Researcher: What surface does this nanobody cover on its target, the pathogenicity locus protein from Burkholderiales? Here are the sequences.

Target: MFSQKSPTTSSSEYTAAIEDLQRIPGVGPSIAQDLYEQGWRRVDELKGVDPQALYQRQCELQGGHVDRCRLYVARCAVYFAESPHPDPEKLKWWNWKHGH

Starting nanobody: QVQLQESGGGLVQPGGSLRLSCAASGLDFSRYIVSWYRQAPGKERELVATTNLNESSIQYADSVKGRFTISRDNAKNTVSLQMNSLKPEDTAVYYCNLYSLFRSDSGDYWGQGTQVTVSS

Predicted structure:
Amino acid sequence: MFSQKSPTTSSSEYTAAIEDLQRIPGVGPSIAQDLYEQGWRRVDELKGVDPQALYQRQCELQGGHVDRCRLYVARCAVYFAESPHPDPEKLKWWNWKHGH
Amino acid sequence: QVQLQESGGGLVQPGGSLRLSCAASGLDFSRYIVSWYRQAPGKERELVATTNLNESSIQYADSVKGRFTISRDNAKNTVSLQMNSLKPEDTAVYYCNLYSLFRSDSGDYWGQGTQVTVSS
Repeated sequence: MFSQKSPTTSSSEYTAAIEDLQRIPGVGPSIAQDLYEQGWRRVDELKGVDPQALYQRQCELQGGHVDRCRLYVARCAVYFAESPHPDPEKLKWWNWKHGH
Repeated sequence: QVQLQESGGGLVQPGGSLRLSCAASGLDFSRYIVSWYRQAPGKERELVATTNLNESSIQYADSVKGRFTISRDNAKNTVSLQMNSLKPEDTAVYYCNLYSLFRSDSGDYWGQGTQVTVSS
């Protein structure tokens, strides 16, 4: 790399964001990293987000198809962000196959 | 009604620079992801540069990193792509794309494209 130095990124801000994002059911380190790279830093930022749009954004950044289960995880994630007292059955991301 | 208008394309010699601009009307620009895509003849359209609802997360295609800079001005509903050190392989039609992440503003909008030609 010949061009430039980036500013030092705060590792505590990165770590805090990844830990917060991993609170989402079905989101481990890999998916949390994907969300971080999309620009998400906290779960509550997902309120009002269209899960289909969230899934499509990931497809665009990866340059192709992303496993359909990521759409189900996205639906669950938005529900989780919007629900102060979530239904335990709706925290099971596989229950979101049909957009419930 | 939503409209996107791209400008700034043209013919430039290798090593030259161009600045593309995209202006949007009929929407709240701050609620959209903004991207530049390009498509060369006979090739698939490819993502060139993208930014989130502000400039907190910016990504570039590997082929343009260090040469291209995306920026957005939400107050003016504009996005720009500064293209430096242009190469013949950058020749393509460049498209502005706005994509909503929110249910209240759903939409996926594309400009008509602006031609960039890098040739001697």

Modeller: It covers a patch of helices and connecting loops, with CDR2 near one helix end and CDR3 along a loop. These structures are models, so every effect on binding is a prediction rather than a measurement. Numbering is sequential along each chain and follows no antibody scheme.

Researcher: Does p.Ile33Tyr, in CDR1, improve binding, or is it a liability?

Modeller: It's a predicted liability. Ile33 rests against target Arg57. Tyrosine keeps that contact and hydrogen-bonds to target Gln38, but the binder shifts position, suggesting that the ring is awkward to accommodate.

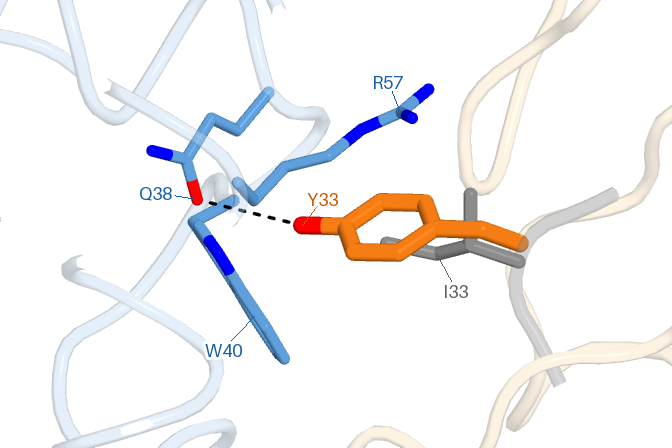
p.Ile33Tyr near target Gln38, Trp40 and Arg57, with the old side chain gray, the new one orange and target residues blue. Each close-up shows one of several predicted models, with close polar atoms joined by dashes; the discussion ignores those that don't recur across predictions.

Researcher: I'm deciding whether to order p.Phe102Ala, in CDR3. Does it bind better or worse than the running best?

Modeller: Much worse, by prediction. Phe102 lies against target Gly48 and Val49, and with alanine the binder has no reliable placement. A methyl group probably covers too little of that loop.

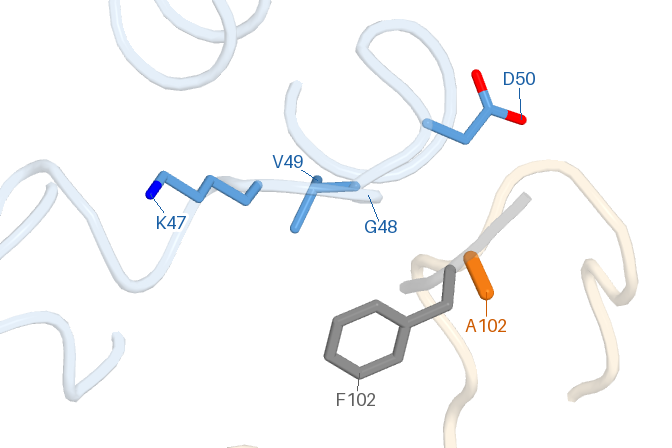
p.Phe102Ala beside target Lys47, Gly48, Val49 and Asp50.

Researcher: Does p.Thr50Ile, in CDR2, cost us anything?

Modeller: Yes, a great deal of predicted binding. Thr50 both touches and hydrogen-bonds to target Arg57. Isoleucine is larger and lacks the hydroxyl, and either difference could explain why the model finds no convincing way to dock it.

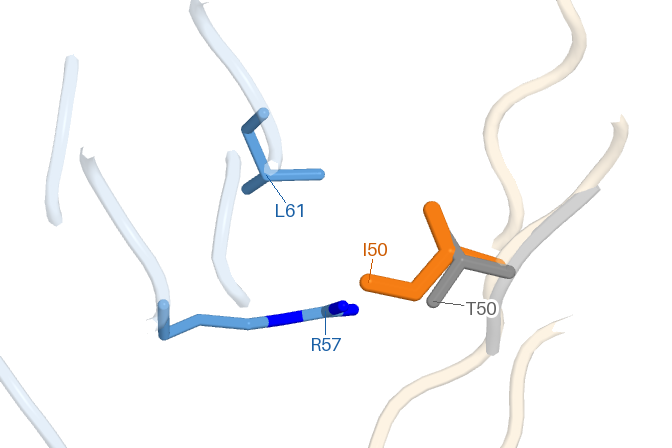
p.Thr50Ile, laid onto the earlier design's pose, near target Arg57 and Leu61.

Researcher: Is p.Ser56Ile, also in CDR2, expected to keep, gain or lose binding?

Modeller: It's likely to keep it. Ser56 only grazes target Arg41, whereas isoleucine leans on it, and binder Asn52 now meets target Gly39. The extra contact brings no clear benefit, so we keep the starting design.

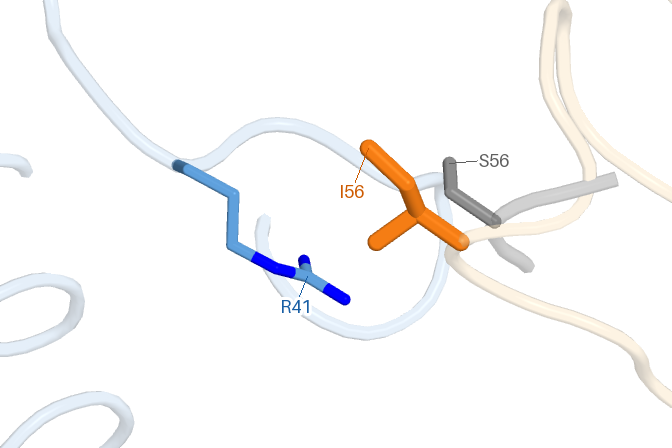
p.Ser56Ile beside target Arg41.

Researcher: Does p.Phe102Glu bind more tightly than the running best?

Modeller: No, far less tightly in the model. The ring's contact with target Gly48 and Val49 gives way to an uncertain binding mode. A carboxylate is presumably a poor match for this nonpolar spot, especially with target Asp50 nearby.

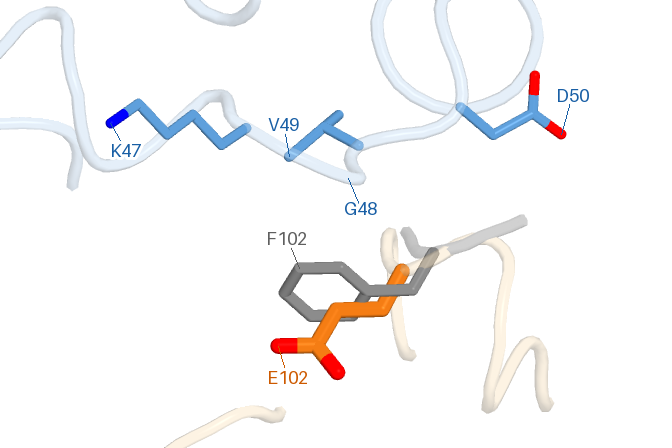
p.Phe102Glu beside target Lys47, Gly48, Val49 and Asp50.

Researcher: Is p.Phe102Ile an improvement or a liability?

Modeller: A predicted liability, though milder than alanine or glutamate. Isoleucine holds on to target Val49 but loses Gly48, while binder Asn52 picks up target Gly39. Hydrophobicity seems to help, but a branched chain covers less than a flat ring.

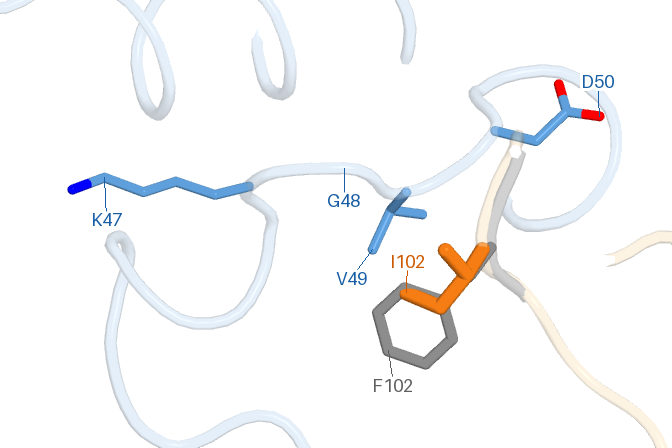
p.Phe102Ile near target Gly48 and Val49, flanked by Lys47 and Asp50.

Researcher: If I order p.Gln59Trp, in CDR2, should I expect better or worse binding?

Modeller: Neither, it's computed to be about the same. Gln59 hydrogen-bonds to the backbone of target Glu37 and touches Leu61, while tryptophan makes no lasting contact. Those interactions appear dispensable, but the swap offers no gain and isn't kept.

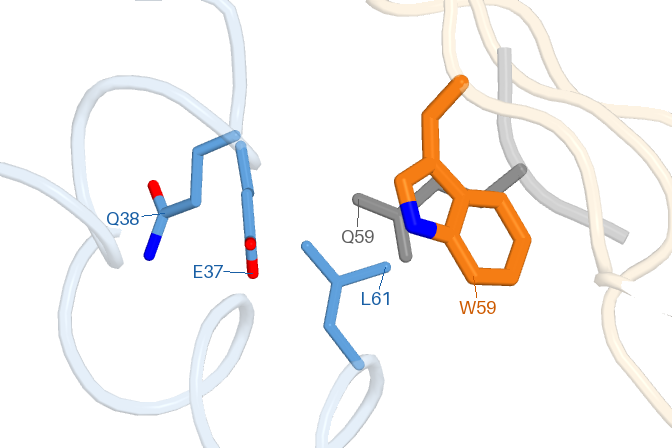
p.Gln59Trp near target Glu37, Gln38 and Leu61.

Researcher: Is there a cost to p.Ser100Thr, in CDR3?

Modeller: No, predicted binding holds. Ser100 just brushes target Ala53, and threonine has no consistent partner. Binder Tyr99 loses Ala53, while binder Asn52 reaches target Gly39 and binder Ser56 hydrogen-bonds to target Arg41. These changes may offset each other, and the running best stands.

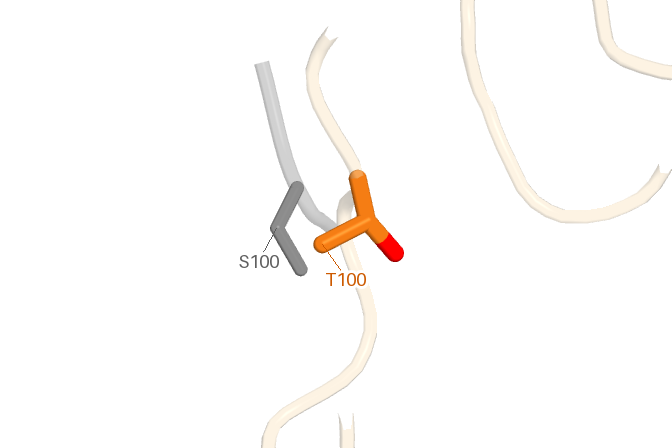
p.Ser100Thr, with no target residue close enough to draw.

Researcher: Should p.Phe102Trp keep, gain or lose binding?

Modeller: It's likely to gain binding, and it becomes the running best. Tryptophan sits on the same target residues as phenylalanine, Gly48 and Val49. Glycine leaves the backbone exposed, so a broader flat ring plausibly covers it better, which fits the losses with alanine, glutamate and isoleucine.

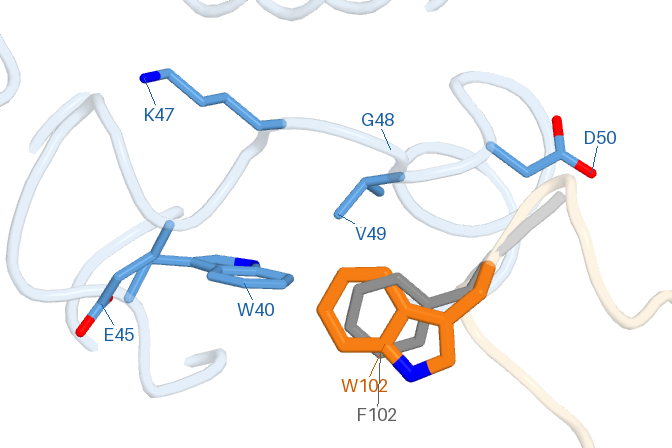
p.Phe102Trp among target Trp40, Glu45, Lys47, Gly48, Val49 and Asp50.

Researcher: Does p.Tyr99Ser + p.Trp102Ile, both in CDR3, bind more tightly than that?

Modeller: No, the prediction is much weaker binding. Serine gives up tyrosine's light touch on target Gln56, and isoleucine keeps target Val49 but loses Gly48. Binder Asn52 gains target Gly39. Isoleucine at 102 has already fared poorly alone, but serine's share of this loss is unknown.

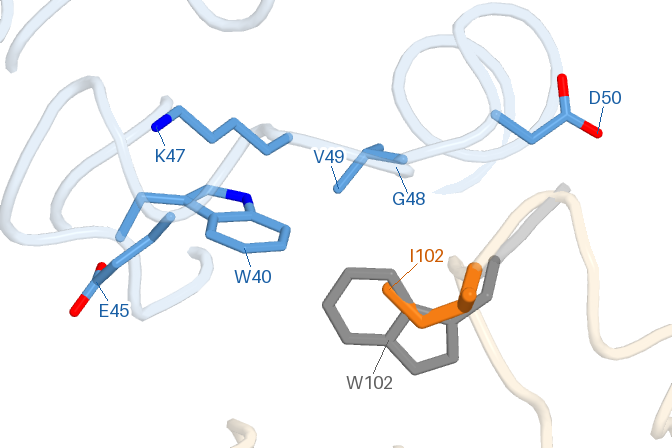
The p.Trp102Ile swap near target Trp40, Gly48 and Val49.

Researcher: Does p.Ser57His, in CDR2, help binding or hurt it?

Modeller: It's predicted to hurt. Ser57 hydrogen-bonds to the backbone of target Glu37, whereas histidine merely rests against that residue. A short hydroxyl side chain probably fits this helix end better than a ring does.

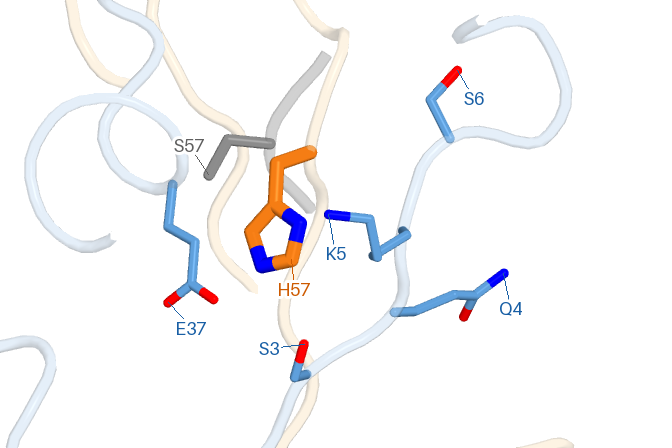
p.Ser57His, with the old binder laid onto the new pose, near target Ser3, Lys5 and Glu37.

Researcher: I'm weighing an order for p.Leu101Val, in CDR3. Better or worse than the running best?

Modeller: Better; modelled binding improves, and we carry it forward alongside Trp102. Valine keeps leucine's contacts with target Trp40 and Ala53 and its backbone-to-backbone hydrogen bond with Asp50, and adds Val49. Binder Gln59 also reaches target Ser3. The shorter, beta-branched side chain may nestle more neatly into this hydrophobic patch.

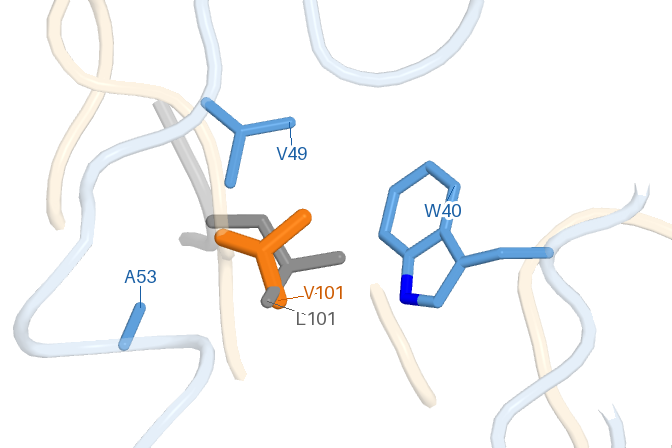
p.Leu101Val among target Trp40, Val49 and Ala53.

Researcher: Do we pay anything for p.Asn52Tyr + p.Ser56Arg, both in CDR2?

Modeller: Yes, the predicted loss is large. Asn52 skims target Gln38 and Gly39, while tyrosine presses on Gln38. Arginine keeps serine's backbone hydrogen bond to target Arg41, lies against Gly39 and Arg41, hydrogen-bonds to the Gly39 backbone and forms a salt bridge with Glu45.

Binder Leu53 and Trp102 gain contact around target Trp40, but binder Gln59 loses target Ser3 and binder Tyr99 loses target Gln56. The mostly richer contacts don't explain the drop, and neither swap can be singled out.

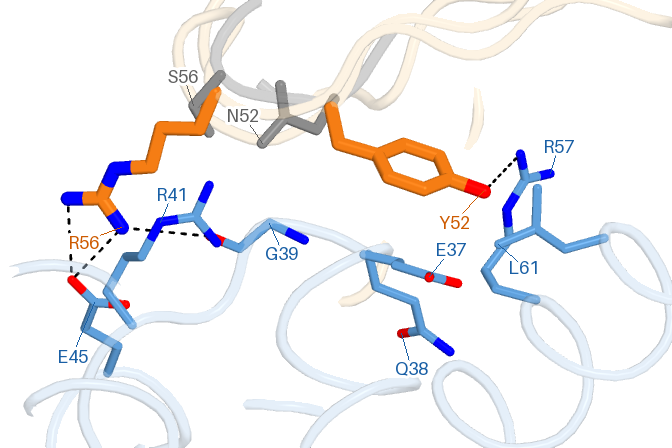
p.Asn52Tyr + p.Ser56Arg near target Gln38, Gly39, Arg41 and Glu45.

Researcher: What's expected of p.Ser56Asn + p.Tyr99Phe: binding kept, gained or lost?

Modeller: A likely gain, making this the running best. Asn56 retains the backbone hydrogen bond to target Arg41, and now touches Gly39 and hydrogen-bonds to its backbone. Phe99 lies on target Ala53 and Gln56 just as tyrosine does, while binder Gln59 loses target Ser3. A compact amide may suit that loop, and the tyrosine hydroxyl looks unnecessary, but the credit belongs to the pair.

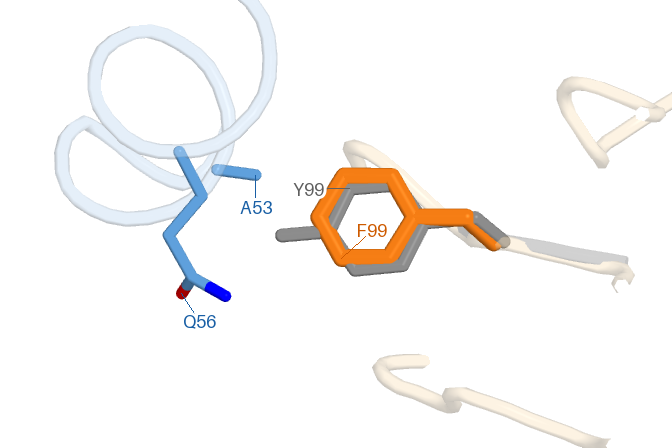
The p.Tyr99Phe swap beside target Ala53 and Gln56.

Researcher: On this background, does p.Ile33Tyr bind more tightly?

Modeller: No, less tightly, the model says. Tyrosine keeps isoleucine's contact with target Arg57, leans on Gln38 and hydrogen-bonds to its backbone. Since it loses on both backgrounds despite added contacts, I infer that this spot prefers the smaller side chain.

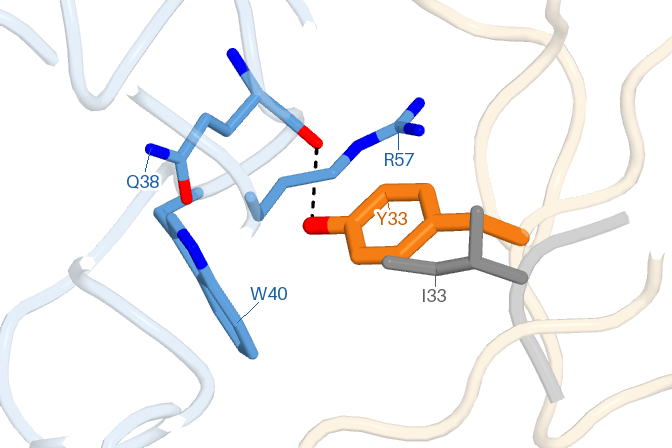
p.Ile33Tyr near target Gln38, Trp40 and Arg57.

Researcher: Does p.Ile33Tyr + p.Asn52Leu improve binding, or is it a liability?

Modeller: It's a severe liability in the prediction. Tyr33 again adds target Gln38 to its Arg57 contact. Leu52 sits against target Gln38 and Gly39, which asparagine only skims, and binder Phe99 loses target Gln56. The drop exceeds that of tyrosine alone, perhaps because both side chains crowd Gln38.

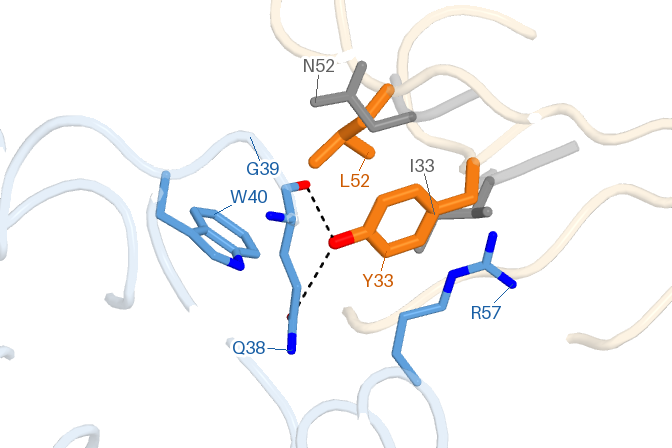
p.Ile33Tyr + p.Asn52Leu near target Gln38, Gly39, Trp40 and Arg57.

Researcher: Would ordering p.Asp108Asn, in CDR3, get me better or worse binding?

Modeller: Neither; predicted binding is about the same, and we keep aspartate. Neither side chain engages the target steadily, so removing the charge probably matters little. Binder Phe99 loses target Gln56 and binder Arg103 no longer leans on target Gly48, without evident cost.

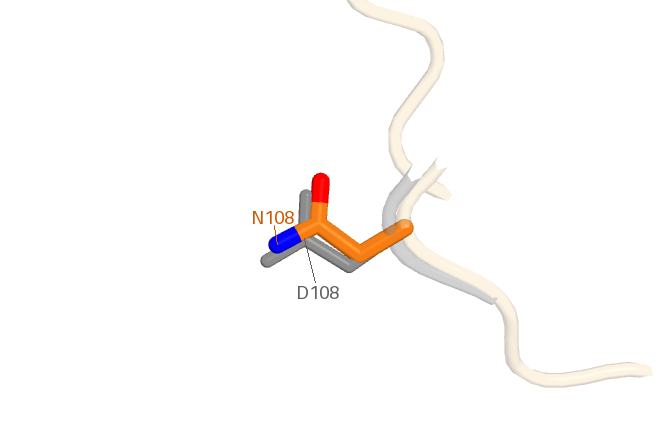
p.Asp108Asn, with no target residue near enough to show.

Researcher: Does p.Asp105Glu, also in CDR3, cost any binding?

Modeller: No cost is predicted, nor any gain, so it isn't adopted. The swap lengthens the side chain and keeps its charge, and neither version has a regular partner on the target.

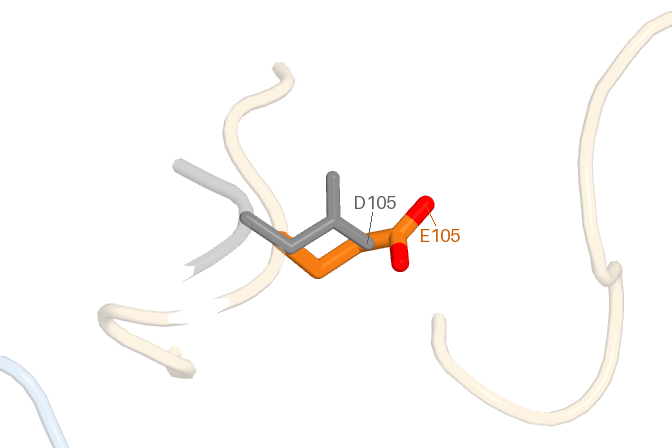
p.Asp105Glu, with no target residue within drawing range.

Researcher: Is p.Asn52Leu on its own expected to keep, gain or lose binding?

Modeller: It's likely to lose binding, though less than when paired with Tyr33. Asparagine lightly touches target Gln38, Gly39 and Arg57, whereas leucine presses on Gln38, Gly39 and Trp40. A bulkier, less polar group may sit badly against this backbone, which would also fit the design carrying Tyr52.

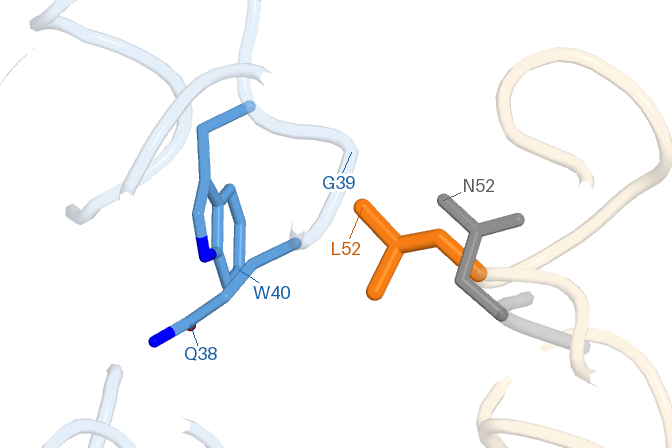
p.Asn52Leu beside target Gln38, Gly39 and Trp40.

Researcher: Which design comes out best overall?

Modeller: The one carrying p.Ser56Asn + p.Tyr99Phe + p.Leu101Val + p.Phe102Trp. It's predicted to bind far better than the start, with a confidently modelled interface.

Its sequence: QVQLQESGGGLVQPGGSLRLSCAASGLDFSRYIVSWYRQAPGKERELVATTNLNENSIQYADSVKGRFTISRDNAKNTVSLQMNSLKPEDTAVYYCNLFSVWRSDSGDYWGQGTQVTVSS

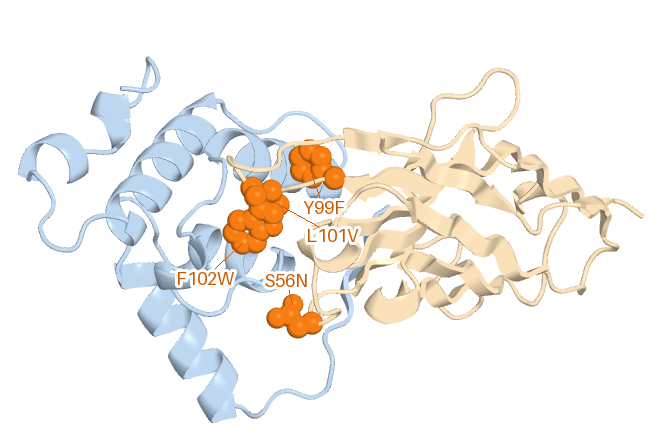
The whole final complex, with the target pale blue, the binder pale orange and the side chains that differ from the start as orange spheres.

Researcher: So what does this target want from a binder?

Modeller: In CDR3, the predictions favor a broad aromatic at 102 over target Gly48 and Val49, and a compact hydrophobe at 101 against target Trp40 and Ala53. Phenylalanine serves at 99, on target Ala53 and Gln56. Binder Arg103, never varied, hydrogen-bonds to the target loop's backbone and forms a salt bridge with target Glu82.

In CDR1 and CDR2, they favor modest side chains: Ile33 and Thr50 at target Arg57, Ser57 at the backbone of target Glu37, and Asn52 near target Gly39. Asparagine at 56 also meets Gly39, though its benefit is seen only together with Phe99. In the framework, also unvaried, Tyr37 hydrogen-bonds to target Glu60, Glu46 touches target Met1, and the Tyr60 backbone bonds to target Ser3.

The swaps tried at binder positions 59, 100, 105 and 108 make little predicted difference. The models argue against a small, acidic or aliphatic residue at 102, and against added bulk at 33, 50, 52 or 57, even when it brings new contacts.